User: How can a nanobody grip a site made mostly of β-strands, where greasy side chains lie among charged ones and backbone groups need hydrogen-bond partners? The target is a single-stranded DNA-binding protein from Alphaproteobacteria.

Target: MINFAKFEVIGNVGAIQASGNVTHLKIASNFRRKNGEEWVDDTNWNRVTIFNERYRKTIAERLRVGDLIFAEGTMRDTSYEREGETVFTTDQIVEKFGILSSNARAD

Starting nanobody: QLQLVESGGGLVQAGGSMRLSCAASGSIPVYVSGWHRQAPGKQRELVAAISEFVTYYDDSVKGRFTISRDNTKNTVYLQMNSLKVEDTAVYYCARWVLKDGVFIQYWGQGTQVTVSS

The two are predicted to dock like this:
Amino acid sequence: MINFAKFEVIGNVGAIQASGNVTHLKIASNFRRKNGEEWVDDTNWNRVTIFNERYRKTIAERLRVGDLIFAEGTMRDTSYEREGETVFTTDQIVEKFGILSSNARAD
Amino acid sequence: QLQLVESGGGLVQAGGSMRLSCAASGSIPVYVSGWHRQAPGKQRELVAAISEFVTYYDDSVKGRFTISRDNTKNTVYLQMNSLKVEDTAVYYCARWVLKDGVFIQYWGQGTQVTVSS
């Protein structure tokens, strides 16, 4: 039995890459990490993949870098070899998408 | 149909605290809940949002505001601490639901929060 894993992200769009029948979004998520004895703010970039035609059309017409979005979907573990080590990674396939806020002004 | 009932607004002195509540009635699944605010002459801006696993805060309220939910009451809360005069606005509860394959937003009527110096 294969169990599906799900993901949710709320974050700001850092990059939009549309190619053929797929769109990728690079989403900034802020987090705190410990650096020595102090906590510092940092940013992870999470890539999500969109195949849904309606969402790809909405993204092309309305989404701008800096906008806040919600994305939810299926997370699949994959692996590959790097320098003799097995590296596990996760693909994030969007099933539900929405623009929560437009932070960008026309620039 | 989703109906939102907001409560908890009012007048508060700078540095004080206030808790907003937003109860929802209806059976439509809600994926994201949030709070917007609109100060006079400004556009409505998202202040905080919460989904099943993720929370979001605008930088202007990080560390001062906390969004939370009680799924048994279908209610979302905004705890506002260390309030500043610039937090004065009408606060709107928002819920994002899936309808006909599209996320749409439902709004409450808004509640005034006034922070006096």

Advisor: It has to cover nonpolar surface while satisfying the polar groups it buries. All structures and binding outcomes here are computational predictions, not assay results. Numbering runs sequentially along each chain rather than by an antibody scheme. The starting nanobody, the current lead for now, has no reliably predicted binding mode.

User: Categorise F103W, in CDR3: affinity-enhancing, affinity-reducing or affinity-neutral.

Advisor: Predicted to be strongly affinity-enhancing, so it becomes the current lead. A defined complex emerges, with binder Trp103 lying against target Phe70 and Gly98 and hydrogen-bonding to the backbone of target Ile99. The indole probably helps by offering both a broader face and an NH donor that phenylalanine lacks.

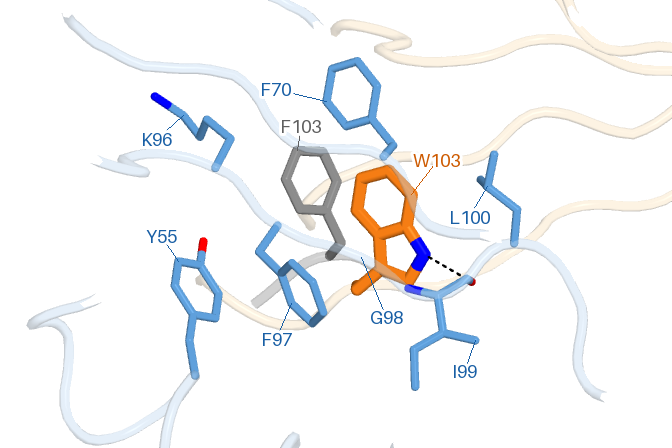
F103W near target Phe70, Gly98 and Ile99, with the old side chain gray, the new one orange and target residues blue. Each close-up shows one of several predicted models, with close polar atoms joined by dashes; the text goes by what most predictions agree on, which may be fewer bonds.

User: Estimate whether V32A, in CDR1, improves, impairs or maintains binding.

Advisor: Likely impairs it severely, and the lead stands. Binder Val32 rests on target Phe70 and Leu100, whereas the alanine variant cannot be placed reliably. Removing two methyl groups plausibly leaves this hydrophobic patch underfilled.

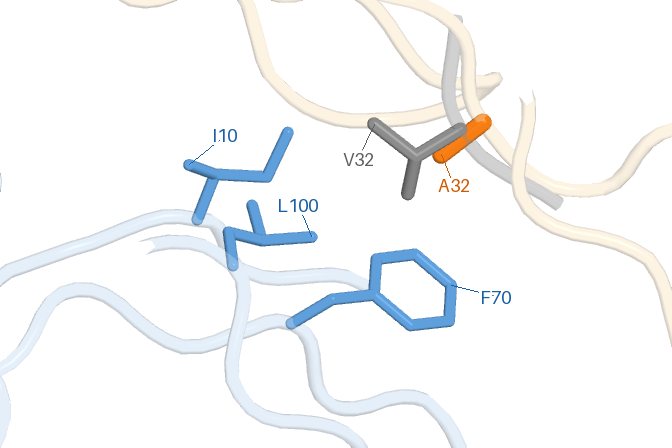
V32A laid onto the earlier design's pose, near target Phe70 and Leu100.

User: True or false: the CDR2 variant Y56M and the current lead bind about equally.

Advisor: False; it is predicted to bind far worse and is dropped. Binder Tyr56 covers target Ile10 and Leu68, but methionine yields no convincing complex. A flexible chain may be a poor substitute for a flat ring over these aliphatic residues.

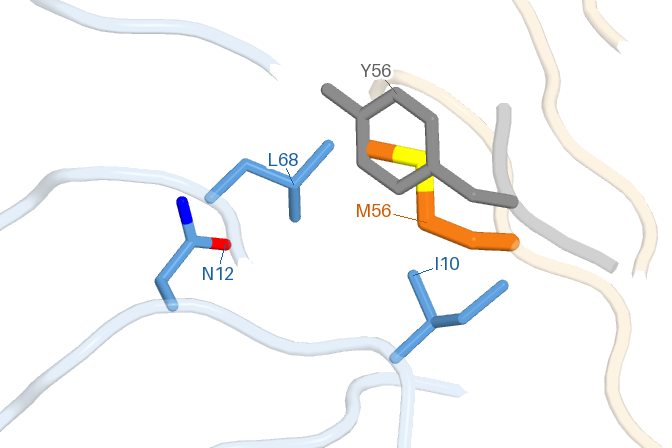
Y56M beside target Ile10 and Leu68.

User: Does F53H+G101D improve or worsen binding?

Advisor: Improves it, by prediction, and both edits enter the current lead. In CDR2, His53 keeps phenylalanine's packing and backbone hydrogen bond with target Glu8. In CDR3, Gly101's backbone bond to target Arg54 gives way to Asp101 packing against that helix residue. A negative charge may suit the arginine, but this step cannot credit either edit alone.

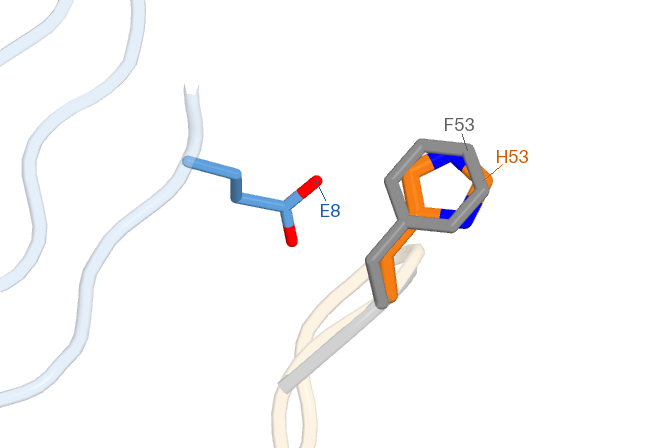
F53H beside target Glu8.

User: Is Y31I+H53Y expected to increase affinity?

Advisor: Yes, an increase is expected, and this becomes the current lead. In CDR1, Ile31 retains tyrosine's contact with target Phe70 but gives up target Lys96. Binder Tyr53 engages target Glu8 as histidine does. Elsewhere, binder Val54 gains a backbone hydrogen bond to Glu8, and binder Asp101 gains hydrogen bonds to target Asn52 and Tyr55. The pair may let the whole interface settle better.

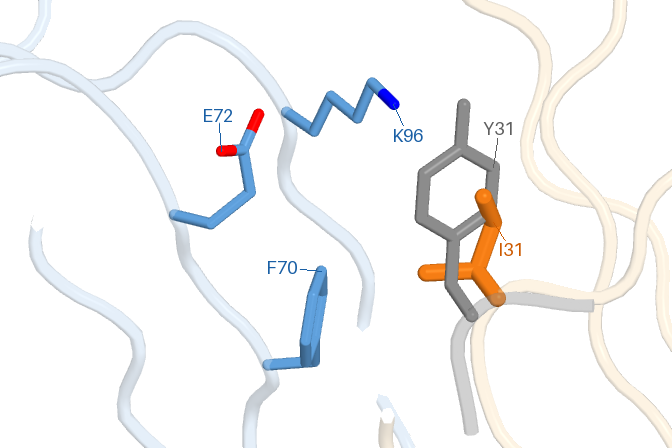
Y31I near target Phe70 and Lys96.

User: How would you categorise W103Y?

Advisor: Strongly affinity-reducing in the prediction, so tryptophan stays. Binder Trp103 now touches target Phe70, Gly98, Ile99 and Leu100 while bonding to the Ile99 backbone. Tyrosine leaves no dependable binding mode, suggesting that its smaller ring and differently placed donor cannot stand in for indole.

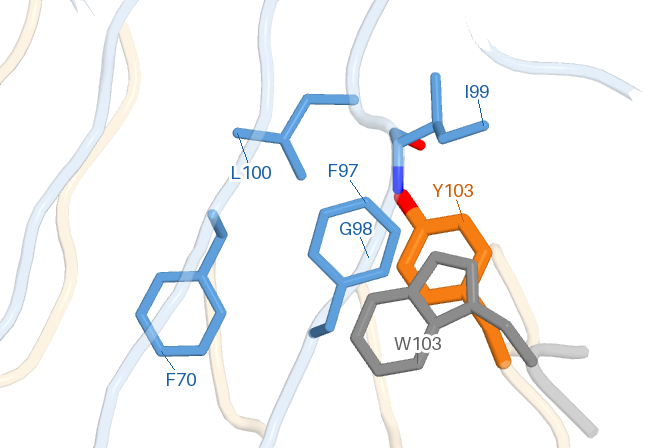
W103Y among target Phe70, Gly98, Ile99 and Leu100.

User: What is your estimate for Y56L+W103F?

Advisor: It likely impairs binding greatly and is set aside. Binder Leu56 still reaches target Ile10 and Leu68. Binder Phe103 meets target Phe97, Gly98 and Leu100, but loses Phe70 and the Ile99 contacts. Binder framework residue Leu46 shifts from target Ser101 to Leu68, and hydrogen bonds vanish from binder Glu52 to target Glu8 and from binder Asp101 to target Asn52. The first step makes the missing indole a suspect, though leucine may contribute.

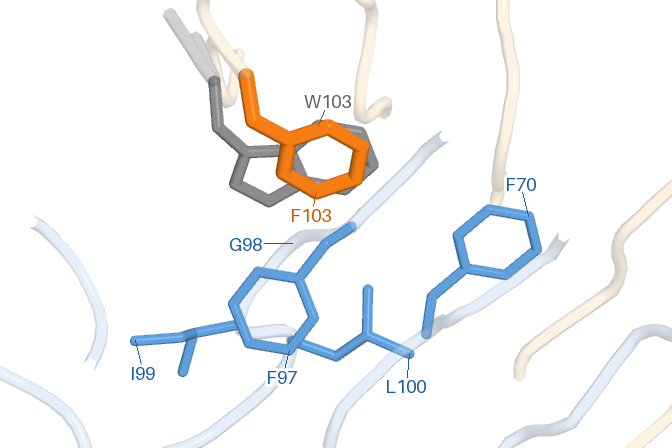
W103F near target Phe70, Phe97, Gly98 and Leu100.

User: Y53H+L98I binds about as well as the current lead: true or false?

Advisor: True, about equally as modelled, and the lead is unchanged. Binder His53 preserves the contacts with target Glu8, and Ile98 in CDR3 leans on target Lys96 as leucine does. The bond from binder Asp101 to target Tyr55 disappears without evident net cost.

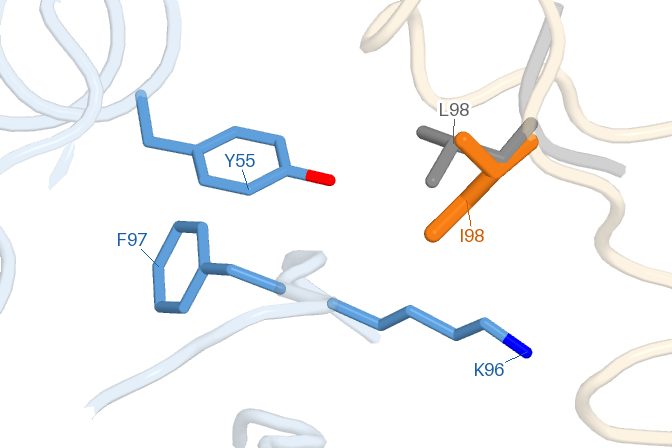
L98I near target Tyr55, Lys96 and Phe97.

User: Can you tell me whether E52R+V54S improves or worsens binding?

Advisor: Neither; the prediction looks neutral, so the lead stays. Binder Arg52 only grazes target Glu8, losing glutamate's backbone bond. Binder Ser54 keeps valine's backbone bond to Glu8 and its contact with target Ile10, while trading packing on Glu8 for another hydrogen bond. These CDR2 changes may offset each other, or both may matter little.

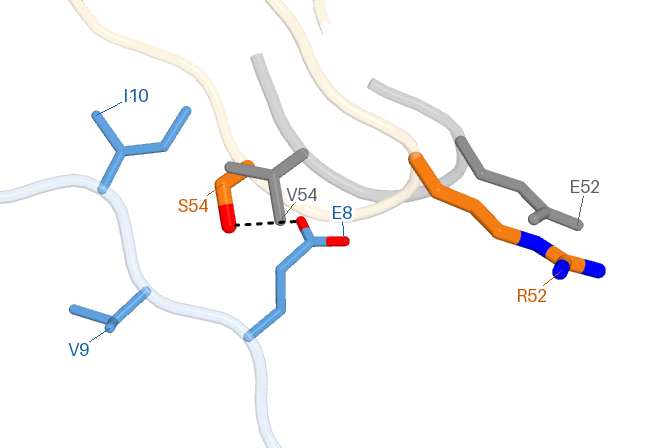
E52R+V54S beside target Glu8, Val9 and Ile10.

User: Should I expect I31M+S51M to raise affinity?

Advisor: No; a large decrease is expected, and neither edit is kept. Binder Met31 adds target Lys96 to its Phe70 contact. In CDR2, Ser51 hydrogen-bonds to target Glu8 and touches Phe70, whereas Met51 presses on target Glu8, Ile10 and Phe70 without that bond. Binder Asp101 loses both hydrogen bonds, and binder Leu46 leaves target Ser101. Added bulk may displace the nanobody, though the two edits are not separated.

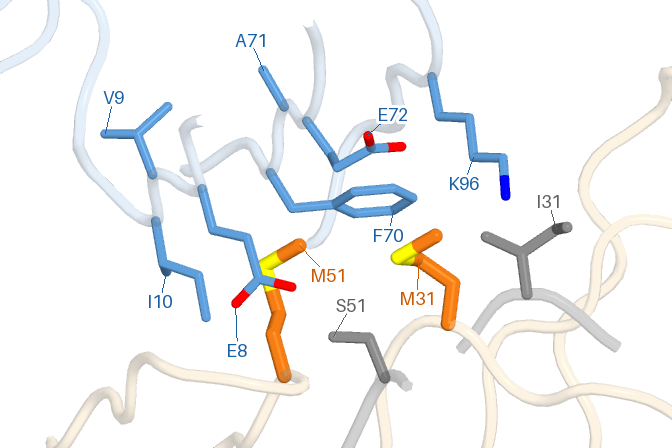
I31M+S51M near target Glu8, Ile10, Phe70 and Lys96.

User: Which category fits S51K?

Advisor: Sharply affinity-reducing, as computed, so serine stays. Binder Ser51 contacts target Glu8 and Phe70, but with lysine no credible complex emerges. Lysine could in principle pair with glutamate, but probably lacks room here.

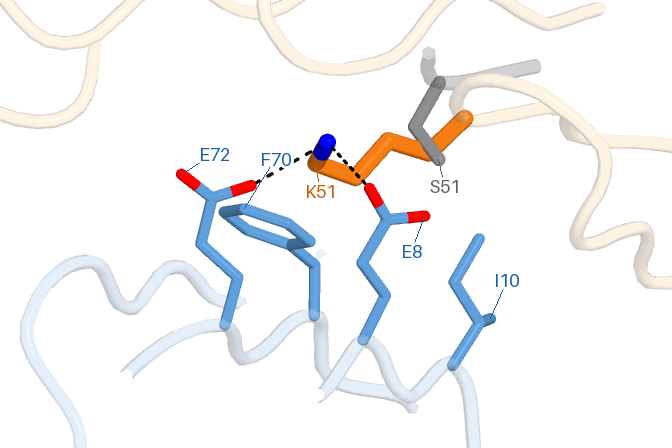
S51K near target Glu8, Ile10 and Phe70.

User: Estimate the effect of V32L+S51K.

Advisor: It likely impairs binding heavily, and the lead holds. Binder Val32 and Ser51 both touch target Phe70 in the lead, while this variant finds no reliable placement. S51K does that by itself, so we learn only that leucine fails to rescue it.

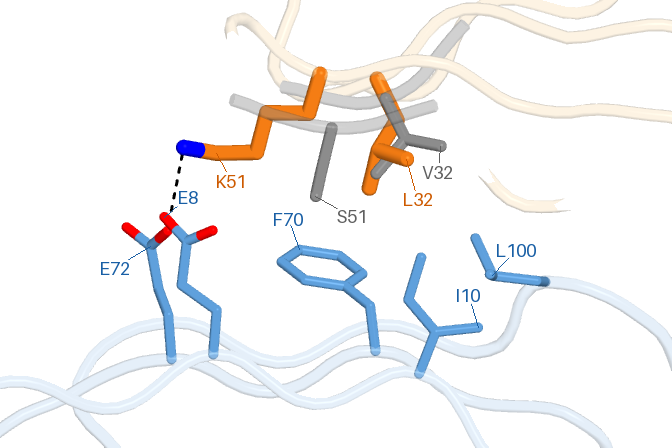
V32L+S51K near target Glu8, Phe70 and Leu100.

User: Claim: V54F+D100Y and the current lead bind about equally. True or false?

Advisor: False; predicted binding is far worse, and the pair is dropped. In the lead, binder Val54 sits against target Glu8 and Ile10, while Asp100 in CDR3 merely brushes target Arg54. The variant has no well-defined complex. Crowding by phenylalanine is plausible, but either edit could be responsible.

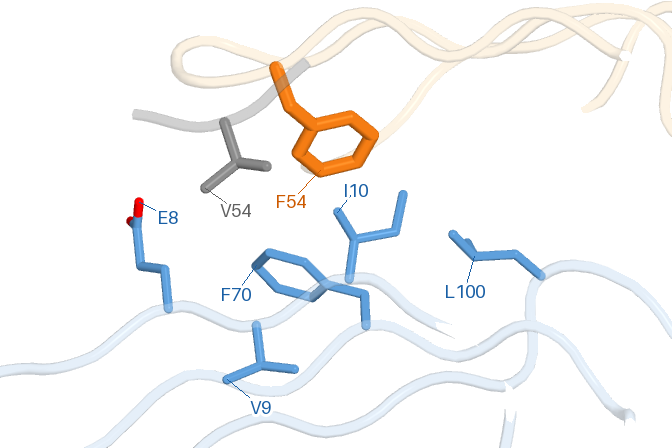
V54F near target Glu8, Ile10 and Phe70.

User: Can you tell me whether L98V improves or worsens binding to the target?

Advisor: Worsens it, by prediction, so leucine remains. Binder Val98 still touches target Lys96, which binder Ile31 now also reaches, and binder Asp101 loses its bond to target Tyr55. That bond also goes in the neutral step containing L98I, so the contacts do not readily explain the decline.

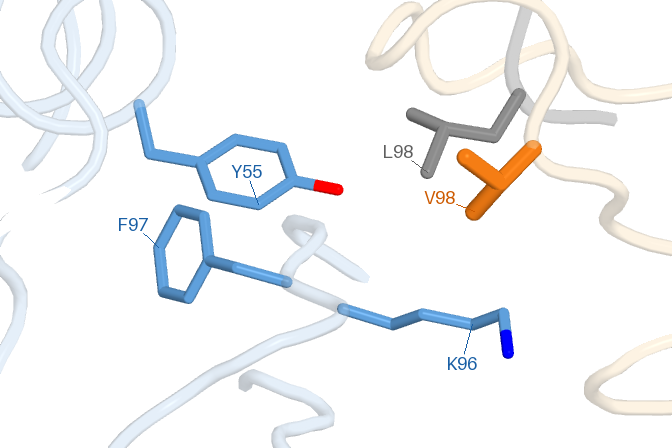
L98V near target Tyr55, Lys96 and Phe97.

User: Is S51N+E52N expected to increase affinity?

Advisor: No; a large decrease is expected, leaving the lead in place. Binder Asn51 touches target Ile10 and Phe70 but lacks serine's hydrogen bond to target Glu8. Binder Asn52 scarcely reaches Glu8, and the backbone bonds to it from binder positions 52 and 54 are lost. CDR2 seems to loosen around this glutamate.

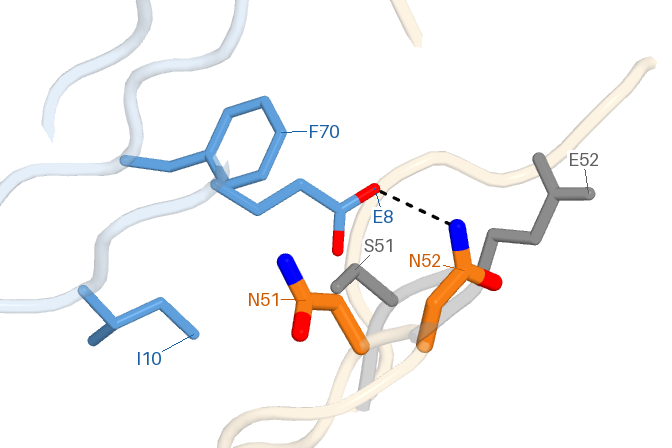
S51N+E52N beside target Glu8, Ile10 and Phe70.

User: Categorise E52N alone.

Advisor: Affinity-neutral in the prediction, and not carried forward. Binder Asn52 again gives up the backbone bond to target Glu8, so that bond appears dispensable. This points to S51N as the main liability in the previous step.

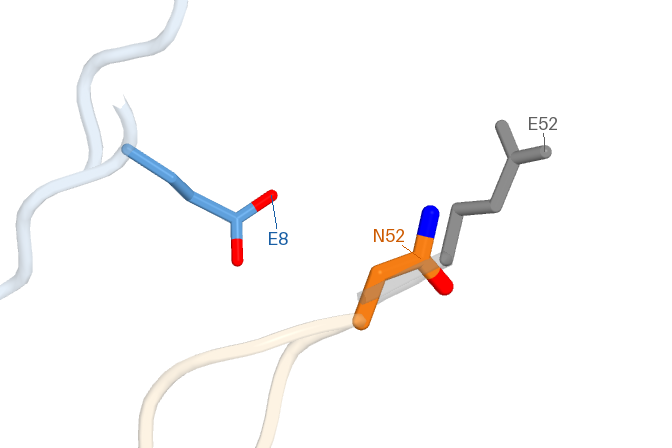
E52N beside target Glu8.

User: Would V102E+W103F improve, impair or maintain binding?

Advisor: It likely impairs it, so the lead is retained. In CDR3, Val102 hardly reaches target Arg54, while Glu102 forms a salt bridge with it. Binder Phe103 keeps target Phe70, Gly98 and Leu100 but loses both packing and hydrogen bonding with Ile99. The new charge pair apparently cannot make up for the indole.

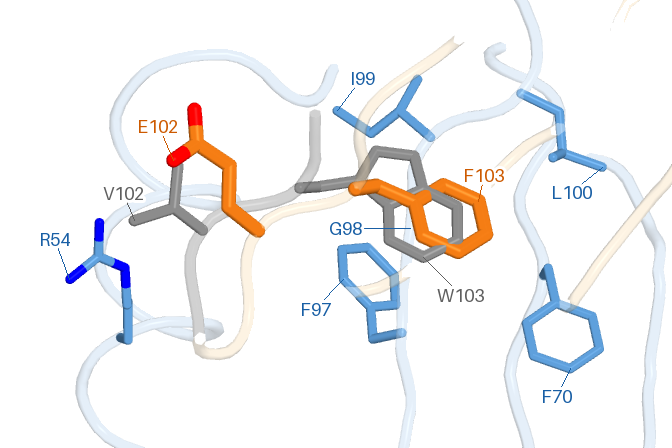
V102E+W103F near target Arg54, Phe70 and Ile99.

User: True or false: S51T+D101L binds about as well as the current lead.

Advisor: False; it is predicted to bind far worse and is not kept. Binder Thr51 preserves serine's contacts and adds packing against target Glu8, yet binder residues 52 to 54 all lose their backbone bonds to Glu8. Binder Leu101 touches only target Arg54, giving up aspartate's bonds to target Asn52 and Tyr55. Threonine's extra methyl may disturb CDR2, and leucine's side chain cannot hydrogen-bond, but their shares are unresolved.

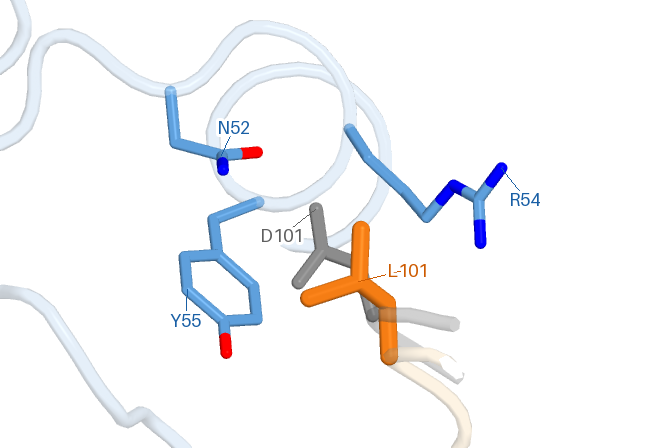
D101L near target Asn52, Arg54 and Tyr55.

User: Which design comes out best overall?

Advisor: The lead from the fifth step, which differs from the start by Y31I+F53Y+G101D+F103W. It is predicted to bind far better than the starting nanobody, with moderate confidence in its interface.

Final nanobody: QLQLVESGGGLVQAGGSMRLSCAASGSIPVIVSGWHRQAPGKQRELVAAISEYVTYYDDSVKGRFTISRDNTKNTVYLQMNSLKVEDTAVYYCARWVLKDDVWIQYWGQGTQVTVSS

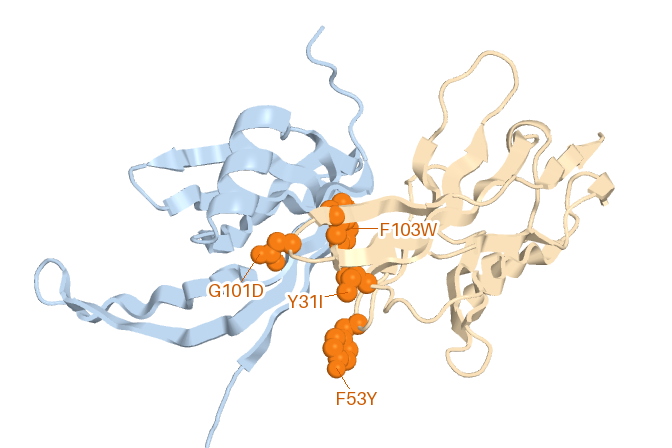
The final complex, with the target pale blue, the binder pale orange and side chains that differ from the start as orange spheres.

User: What does this target want from a binder?

Advisor: The predictions favor hydrophobic cover over its strands, secured by well-placed hydrogen bonds. The clearest preference is binder Trp103, covering target Phe70 and Gly98 to Leu100 while bonding to the Ile99 backbone. They also favor binder Val32 against target Phe70 and Leu100, binder Tyr56 over target Ile10 and Leu68, and a small, polar Ser51 on the binder engaging target Glu8 alongside the CDR2 backbone.

Binder Ile31 on target Phe70 and binder Asp101 beside target Asn52, Arg54 and Tyr55 belong to favorable pairs, though neither is isolated. Binder positions 52 and 53 look more tolerant, and serine at 54 and isoleucine at 98 each appear in a neutral pair.

On the binder, the predictions argue against smaller rings at 103, added bulk at 51, alanine at 32, losing the ring at 56 and valine at 98.